# Mutational analysis of a nanobody against a tail assembly chaperone protein

An aspartate on an acidic helix marks the site examined here on the target, a tail assembly chaperone protein. Hydrophobic side chains lie beside it, and a second helix and the loop that follows complete the surface. The binder is a 114-residue nanobody. All structures and binding effects are computed, not measured.

Target sequence: MRTATIDICGREHLLCFSARVVRSVTERYGGMEHIDEALTAEDPVKALDEAVWLLSAMMDGGARYAKVNGIETAPALTADELLDVLDIGDFAALREKIAETVTNGTTRHVEADPGKNAETTPAAP

Starting nanobody: QVQLVETGGGLVQPGGSLRLSCTASGFTKRYFMMTWYRQAPGKQRELVAVIISALGYTNYTDSVRGRFTISRDNTKNMVYLQMNSLKPEDTAVYYCNVYNHNSWGQGTQVTVSS

Here is the predicted structure of the unmutated complex.
Amino acid sequence: MRTATIDICGREHLLCFSARVVRSVTERYGGMEHIDEALTAEDPVKALDEAVWLLSAMMDGGARYAKVNGIETAPALTADELLDVLDIGDFAALREKIAETVTNGTTRHVEADPGKNAETTPAAP
Amino acid sequence: QVQLVETGGGLVQPGGSLRLSCTASGFTKRYFMMTWYRQAPGKQRELVAVIISALGYTNYTDSVRGRFTISRDNTKNMVYLQMNSLKPEDTAVYYCNVYNHNSWGQGTQVTVSS
């Protein structure tokens, strides 16, 4: 499944690491290699702000995914709204949900021929 | 641009251990996400393990959870897979990869047989 869920204020939100989200991340950071530095910034306020922004982007992606697929979900929250409603306990879980969503959107079980990721080397006996 | 080189495979008896290594080289300094996949005979390539160090995150496919450990060298673009308690069903060619990269190295063969 390409999505994950997070509960905020008693409502379930869908998260998706879609192509649109990847574009937004790339525009913000200049490339995926720079995300690591942003999320591990020595300034903990800056590191938190970047994690919350990324969650908001994935929540927008989830809401758009839900609309296209006819799935009921809570509306996306902005980064500012997330900062207003998340408590200290929620921040610990936030990073895990980000990672789960990225993993779900970028890894795959290859059961069919997916174009460029087609079979390469024969398997061993 | 990215070159992936997997090493550390070999022939091992059931219950044995192997440590796989992967070097991801190119112009990129660090990769946000590094992964291991495997492809067994007659099967599709499948995810084995993932590491996202910036988020303190690792995860595994169910069949290897508790037996395999993914790690990376924080100073280099290297990723490792420690494989313990190996089973015949772990026999496969193992590949590493990085986020948004659509080509593969040659892989390293792991064969587990009595």
């Amino acid at each position: 499944m390409r999505t994950a869920t997070i509960d905020i204020c008693g409502r379930e939100h869908l998260l998706c690491f879609s192509a649109r989200v990847v574009r937004s991340v790339t525009e913000r950071y200049g490339g995926m290699e720079h995300i690591d530095e942003a999320l591990t910034a020595e300034d903990p306020v800056k590191a938190l702000d970047e994690a919350v922004w990324l969650l908001s982007a994935m929540m927008d992606g989830g809401a758009r995914y839900a609309k296209v697929n006819g799935i009921e979900t809570a509306p996306a929250l902005t980064a500012d709204e997330l900062l207003d409603v998340l408590d200290i306990g929620d921040f610990a879980a936030l990073r895990e949900k980000i990672a789960e969503t990225v993993t779900n959107g970028t890894t795959r079980h290859v059961e069919a021929d997916p174009g460029k990721n087609a079979e390469t080397t024969p398997a061993a006996p | 641009q990215v070159q992936l080189v997997e090493t550390g495979g070999g022939l091992v008896q059931p219950g044995g251990s192997l440590r796989l290594s992967c070097t991801a080289s190119g112009f990129t300094k660090r990769y946000f996400m590094m992964t291991w996949y495997r492809q067994a005979p007659g099967k599709q390539r499948e995810l084995v393990a993932v590491i996202i160090s910036a988020l303190g995150y690792t995860n595994y496919t169910d069949s290897v959870r508790g037996r395999f450990t993914i790690s990376r060298d924080n100073t280099k673009n290297m990723v490792y897979l420690q494989m313990n308690s190996l089973k015949p069903e772990d026999t496969a060619v193992y590949y590493c990869n990085v986020y948004n990269h659509n080509s593969w190295g040659q892989g390293t063969q792991v064969t587990v047989s009595s």

Numbering is sequential along each chain, not by an antibody scheme. Initially, binder Arg30 in CDR1 forms a salt bridge with that aspartate, Asp36, while binder Phe32 rests against target Ile35, Asp36, Leu39 and Val102. CDR2 covers target Leu39 and Ala99, CDR3 reaches target Met32, and the framework meets the target loop. Each step mutates the template, the best design so far.

## 1. Arg30Gln/Tyr99His

The Arg30Gln/Tyr99His binder is predicted to bind more weakly than the template. Glutamine lacks the charge that pairs Arg30 with target Asp36, and histidine shrinks a CDR3 ring that contacts target Phe17, Met32 and Thr106. The variant cannot be placed reliably, so its contacts are unknown, and neither mutation can be blamed alone. Both are discarded.

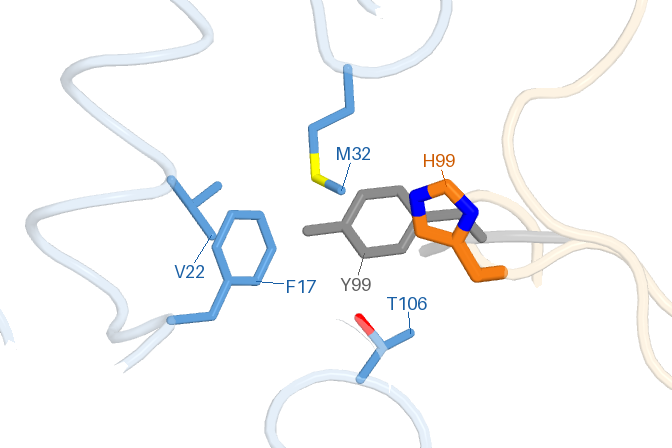
Tyr99His, with the old side chain in gray, the new one in orange, and target Phe17, Val22, Met32 and Thr106 in blue. These views use one predicted model apiece and draw its polar contacts as dashes; the text follows the consensus of the predictions, so the two can differ.

## 2. Arg30Asn/Thr35Pro

Following Arg30Asn/Thr35Pro, the complex shows impaired predicted binding. The charge facing target Asp36 is again removed. Binder Thr35 in CDR1 only grazes target Thr107, but proline there could disturb the backbone. With no dependable pose, both explanations remain conjecture, and the starting design stays the template.

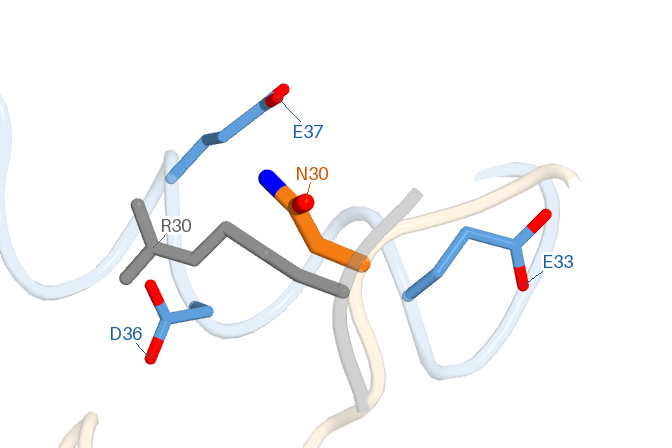
Arg30Asn overlaid on the earlier pose, beside target Glu33, Asp36 and Glu37.

## 3. Ala54Gly/Asn102Asp

Computed binding after Ala54Gly/Asn102Asp is stronger, and this variant becomes the template. In CDR2, Ala54 contacts target Asp36 and Leu39 and hydrogen-bonds through its backbone to Arg95, whereas Gly54 merely brushes Asp36 and Thr40. Binder position 102, in CDR3, has no stable contact before or after.

The pose changes: binder Phe32, Leu55 and Tyr57 gain target Glu33, Asp36 and Glu100, respectively, while other contacts lapse, including that of binder Ile52 with target Ala99. Glycine may let CDR2 settle differently, but the two mutations are not separated here.

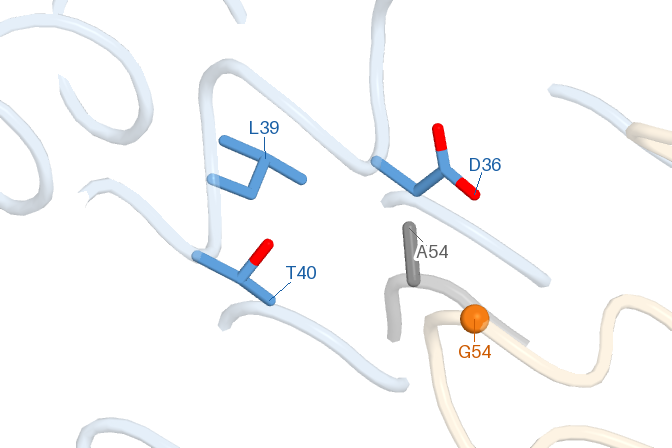
Ala54Gly with target Asp36, Leu39 and Thr40.

## 4. Ser53Pro

The model suggests that Ser53Pro leaves affinity far higher than before, and the mutation is carried forward. Neither residue at this CDR2 position steadily touches the target. Nearby, binder Met33 and Ile52 gain target Thr103, and Ile52 recovers target Ala99, although binder Leu55 loses Ala99 and binder Tyr99 loses target Thr106. Proline restricts the backbone, so it plausibly holds the loop in a shape that fits the second helix.

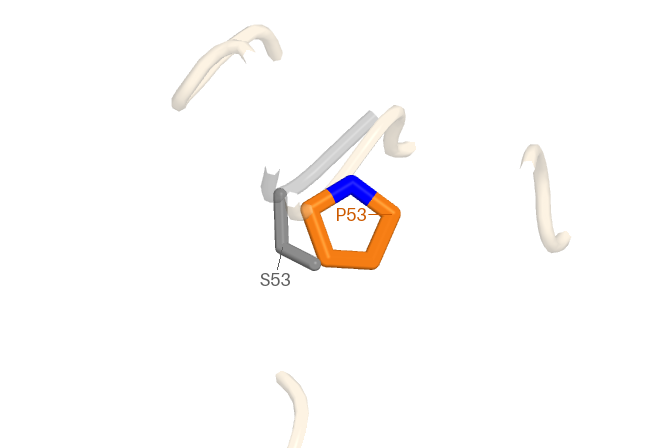
Ser53Pro, with no target residue near enough to be drawn.

## 5. Met33Leu/Ile52Met

Met33Leu/Ile52Met is predicted to do little to binding. In CDR1, Leu33 keeps the contact with target Thr103 and exchanges Thr107 for Thr106. In CDR2, Met52 lies against target Ala99 and Thr103, as isoleucine does. Binder Arg30 and Tyr99 gain target Glu37 and Thr106, respectively, while binder Phe32 loses target Val102. These exchanges appear to balance, and the template is unchanged.

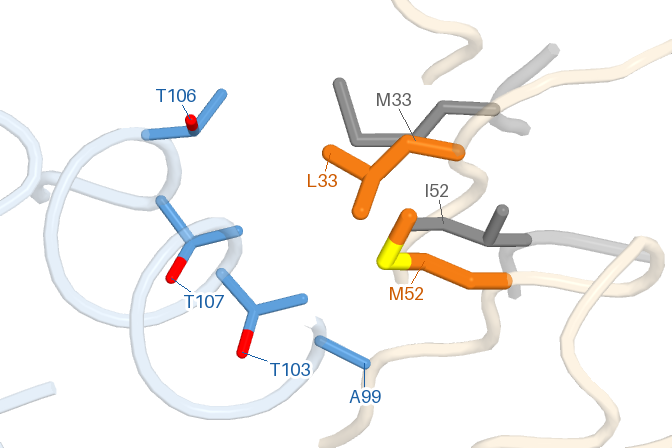
Met33Leu/Ile52Met with target Ala99, Thr103, Thr106 and Thr107.

## 6. Ile52Met

With Ile52Met alone, the binder is expected to bind far more weakly than the template. Methionine retains target Ala99 and Thr103 and also reaches Asp36, but the nanobody moves. Binder Phe32 loses target Ile35 and Asp36, and binder Leu55 also loses Asp36. A new hydrogen bond from the binder's Gly54 backbone to Asp36 apparently does not compensate. Since methionine is tolerated alongside Leu33, its cost seems to depend on the residue at binder position 33. It is not retained.

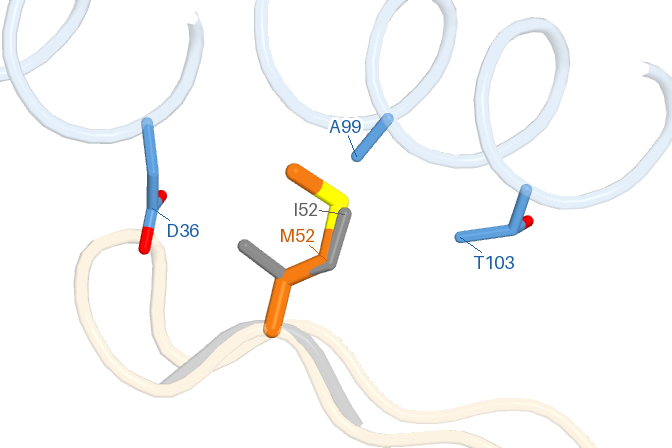
Ile52Met near target Asp36, Ala99 and Thr103, with the old binder overlaid on the new pose.

## 7. Ile52His

Following Ile52His, the modelled complex shows severely impaired binding. Histidine touches target Ala99 and hydrogen-bonds to Thr103, yet in the altered pose binder Tyr57 loses Thr103 and binder Tyr99 loses target Glu33. As with methionine, a new local contact accompanies losses elsewhere, suggesting that compact isoleucine fits this template better. Ile52 stays.

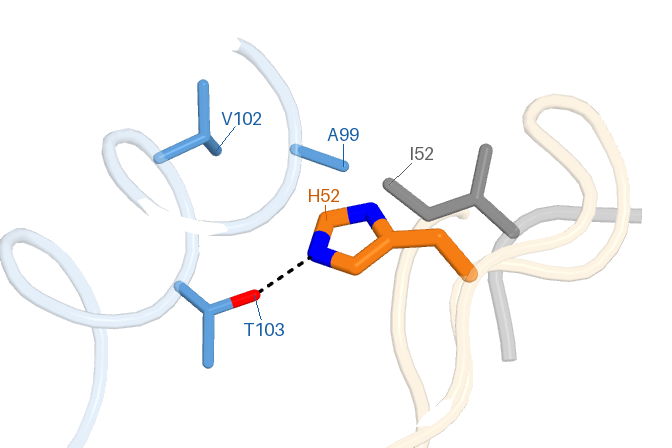
Ile52His with target Ala99, Val102 and Thr103.

## 8. Tyr99Arg

Predicted binding after Tyr99Arg is weaker. In the template, this CDR3 tyrosine lies against target Met32 and Glu33. Arginine only skims Met32 and forms no salt bridge with Glu33, despite the complementary charge. The binder also shifts, separating its Ile52 from target Thr103. The long, charged side chain seems to give up packing without any return, and it is dropped.

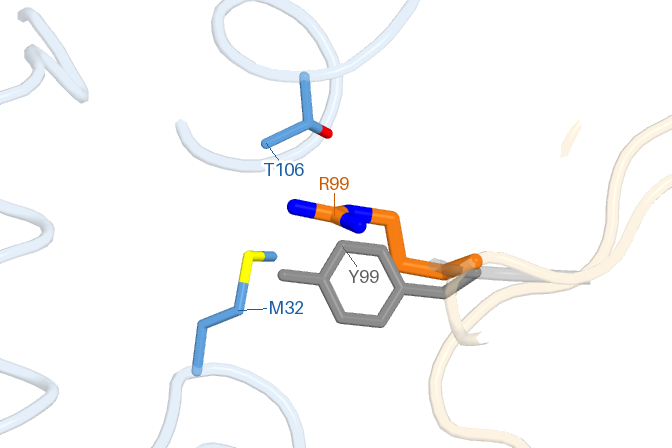
Tyr99Arg near target Met32 and Thr106, with the old binder overlaid on the new pose.

## 9. Met33Leu

The model suggests that Met33Leu leaves affinity about where it was. Leucine again keeps target Thr103 and trades Thr107 for Thr106. The pose adjusts, bringing binder Arg30 to target Glu37 and binder Tyr99 to Thr106. Either hydrophobic side chain appears to suit this threonine-rich surface, and the template keeps Met33.

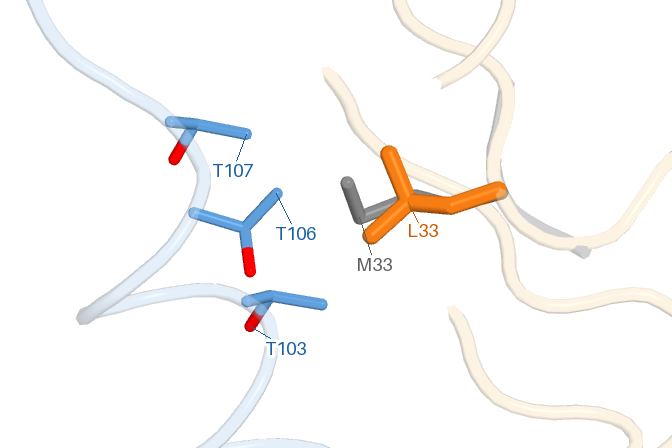
Met33Leu near target Thr103, Thr106 and Thr107, with the old binder overlaid on the new pose.

## 10. Tyr99Asn

Tyr99Asn is predicted to enhance binding and enters the template. Asparagine gives up the tyrosine's packing against target Met32 and keeps only a glancing contact with Glu33. The gains are in CDR1, where binder Lys29 meets target Glu33 and binder Arg30 meets both Glu33 and Glu37. A small, neutral residue may let CDR1 approach the acidic helix in a way that bulkier tyrosine, histidine and arginine do not.

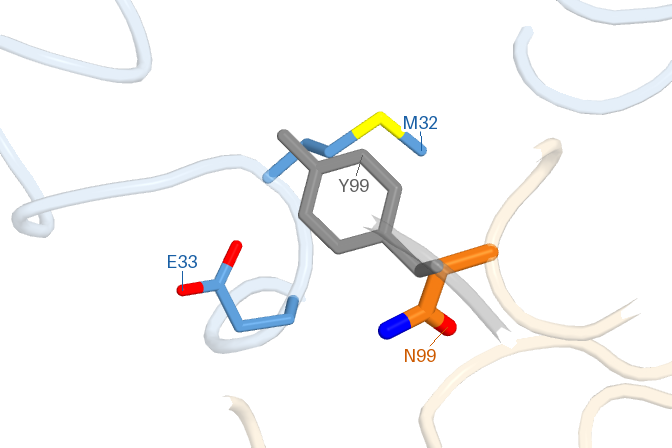
Tyr99Asn with target Met32 and Glu33.

## 11. Phe32Asn

The Phe32Asn binder is computed to bind far more weakly than the template. This CDR1 ring spans both target helices, contacting Met32, Glu33, Ile35 and Asp36 on one and Val102 on the other. Small, polar asparagine probably cannot fill that partly hydrophobic space, although no reliable pose emerges to show its contacts. Phe32 is kept.

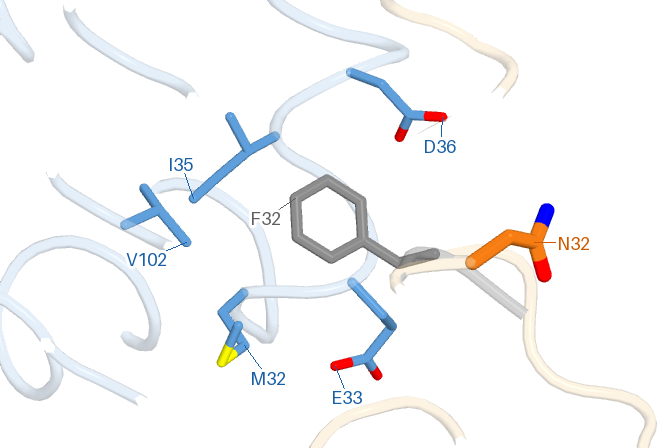
Phe32Asn overlaid on the earlier pose, among target Met32, Glu33, Ile35, Asp36 and Val102.

## 12. Val50Ile

Following Val50Ile, the complex shows essentially unchanged predicted binding. Both side chains at this CDR2 position rest on target Thr103. The pose moves, but the extra carbon finds no new partner, which may explain the lack of benefit. The template retains valine.

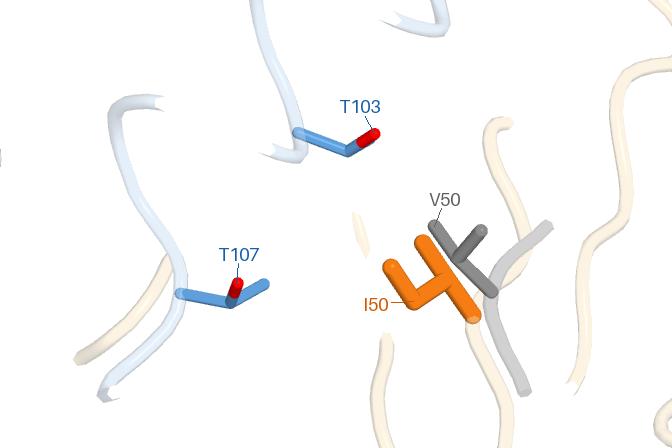
Val50Ile with target Thr103 and Thr107.

## 13. Met33Leu with Asn99 present

Modelled binding after Met33Leu, now on the Asn99 template, is about the same. Leucine firms up the marginal contacts of methionine with target Thr103 and Thr106, and a change of pose brings binder Tyr37 against target Arg108. The added contacts do not explain the flat result, and the mutation is not adopted.

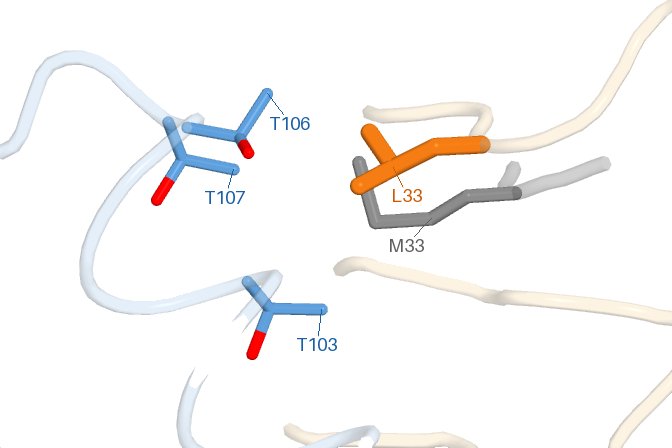
Met33Leu with target Thr103, Thr106 and Thr107.

## 14. Gly54His

The model suggests that Gly54His leaves affinity roughly as before. Where glycine hardly reaches target Asp36 and Thr40, histidine hydrogen-bonds to Asp36 and lies against it and Glu37. Binder Arg30 meanwhile loses its packing against target Glu33, perhaps offsetting the gain. This CDR2 position evidently has room for a larger side chain, but glycine remains in the template.

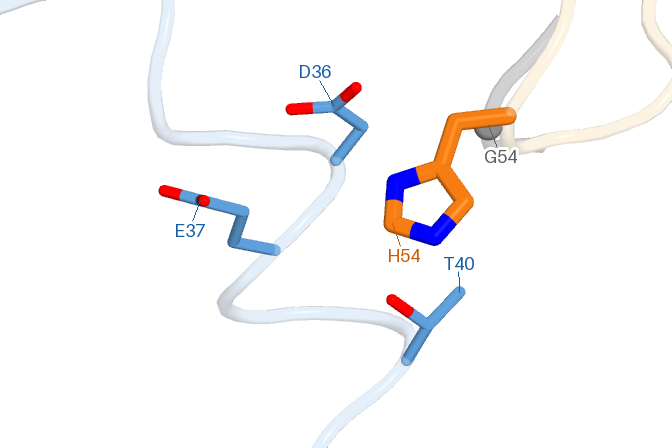
Gly54His with target Asp36, Glu37 and Thr40.

## 15. Arg30His

Arg30His has little predicted effect on binding. Arginine forms salt bridges with target Asp36 and Glu37, hydrogen-bonds to the Glu33 backbone and touches His34. Histidine, in a shifted pose, engages only Asp36, through packing and a hydrogen bond. The salt bridges thus seem dispensable when a polar contact with Asp36 survives. Arg30 is retained.

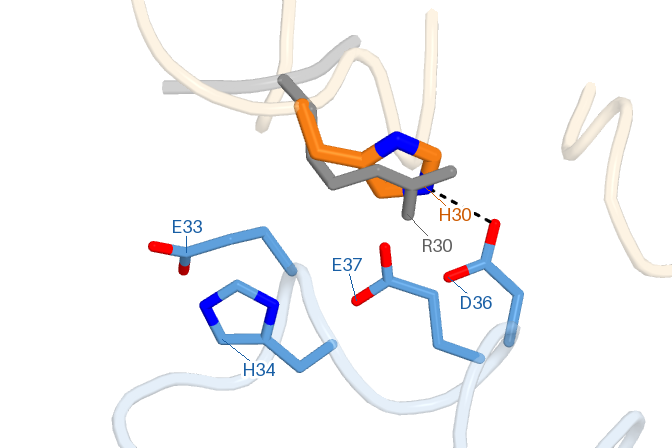
Arg30His with target Glu33, His34, Asp36 and Glu37.

## 16. Asp102Gly

The Asp102Gly binder is expected to bind about as strongly as the template. Binder Asp102 by now forms a salt bridge with target Arg108, whereas glycine makes no lasting contact. The bridge seems to contribute little, as is common for charge pairs exposed to water. This hints that Ala54Gly matters more in step 3, without establishing it. The template is unchanged.

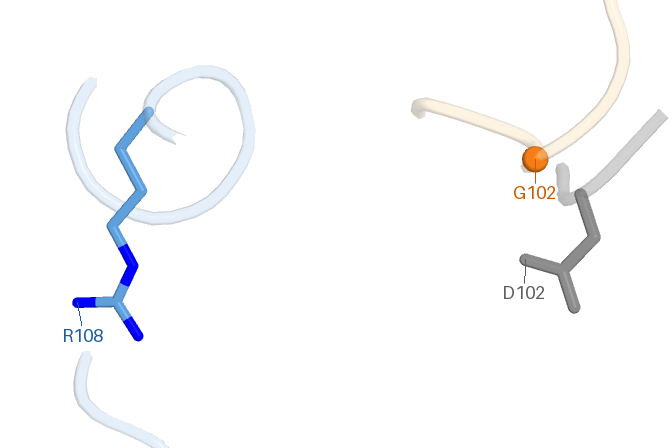
Asp102Gly with target Arg108.

## 17. Arg30Phe/Asn100Ile

Following Arg30Phe/Asn100Ile, the complex shows greatly impaired predicted binding. In the rearranged pose, Phe30 touches only target His34, abandoning the arginine's polar contacts with Glu33, Asp36 and Glu37. In CDR3, Ile100 contacts target Met32 and Thr106 but loses the asparagine's hydrogen bond to the Thr106 backbone. Both mutations replace polar interactions with nonpolar packing, and either could be responsible. Neither is kept.

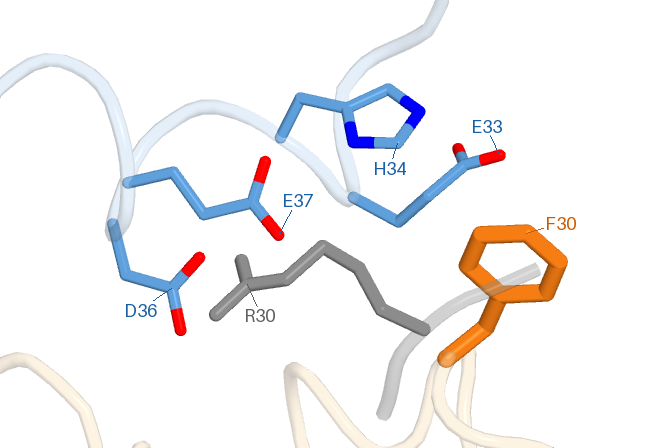
Arg30Phe with target Glu33, His34, Asp36 and Glu37.

## Final design

The best design is the template from step 10, carrying Ser53Pro/Ala54Gly/Tyr99Asn/Asn102Asp. Its predicted binding is far stronger than that of the starting nanobody, and its interface is modelled with confidence.

Final sequence: QVQLVETGGGLVQPGGSLRLSCTASGFTKRYFMMTWYRQAPGKQRELVAVIIPGLGYTNYTDSVRGRFTISRDNTKNMVYLQMNSLKPEDTAVYYCNVNNHDSWGQGTQVTVSS

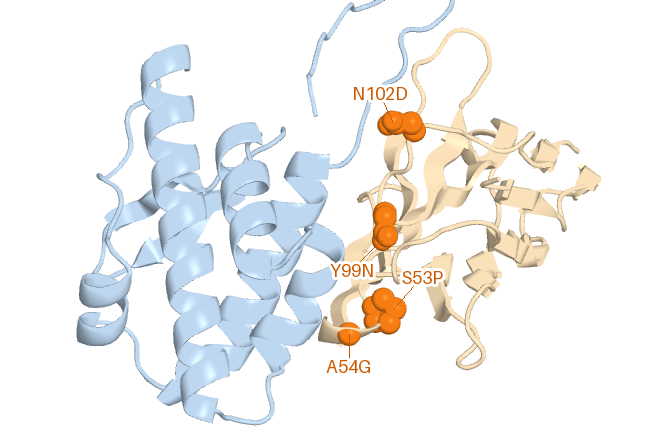
The final complex, with the target in pale blue, the binder in pale orange and the side chains that differ from the start as orange spheres.

## What the target wants from a binder

The predictions favor a large hydrophobic residue, here phenylalanine, at binder position 32 to span the two helices. Beside it, position 30 does best with a polar partner for target Asp36, either arginine or histidine. Facing target Ala99 and Thr103, they favor isoleucine at binder position 52, with methionine or leucine at 33 and valine or isoleucine at 50. Binder Leu55 and Tyr57 extend the packing across the helices, and Asn100 hydrogen-bonds to the target backbone.

Residues with little direct contact also matter. Proline at binder position 53 and small, neutral asparagine at 99 each improve predicted binding, probably by positioning other residues. Position 54 accepts glycine or histidine, and the charge at 102 appears optional.

The predictions disfavor asparagine at binder position 32, arginine at 99, and histidine or methionine at 52 while Met33 is present. Glutamine, asparagine and phenylalanine at 30 are suspect, as are their companion mutations Tyr99His, Thr35Pro and Asn100Ile, but these are tested only in pairs. An added contact alone is a poor guide, particularly when it draws Phe32 away from the acidic helix.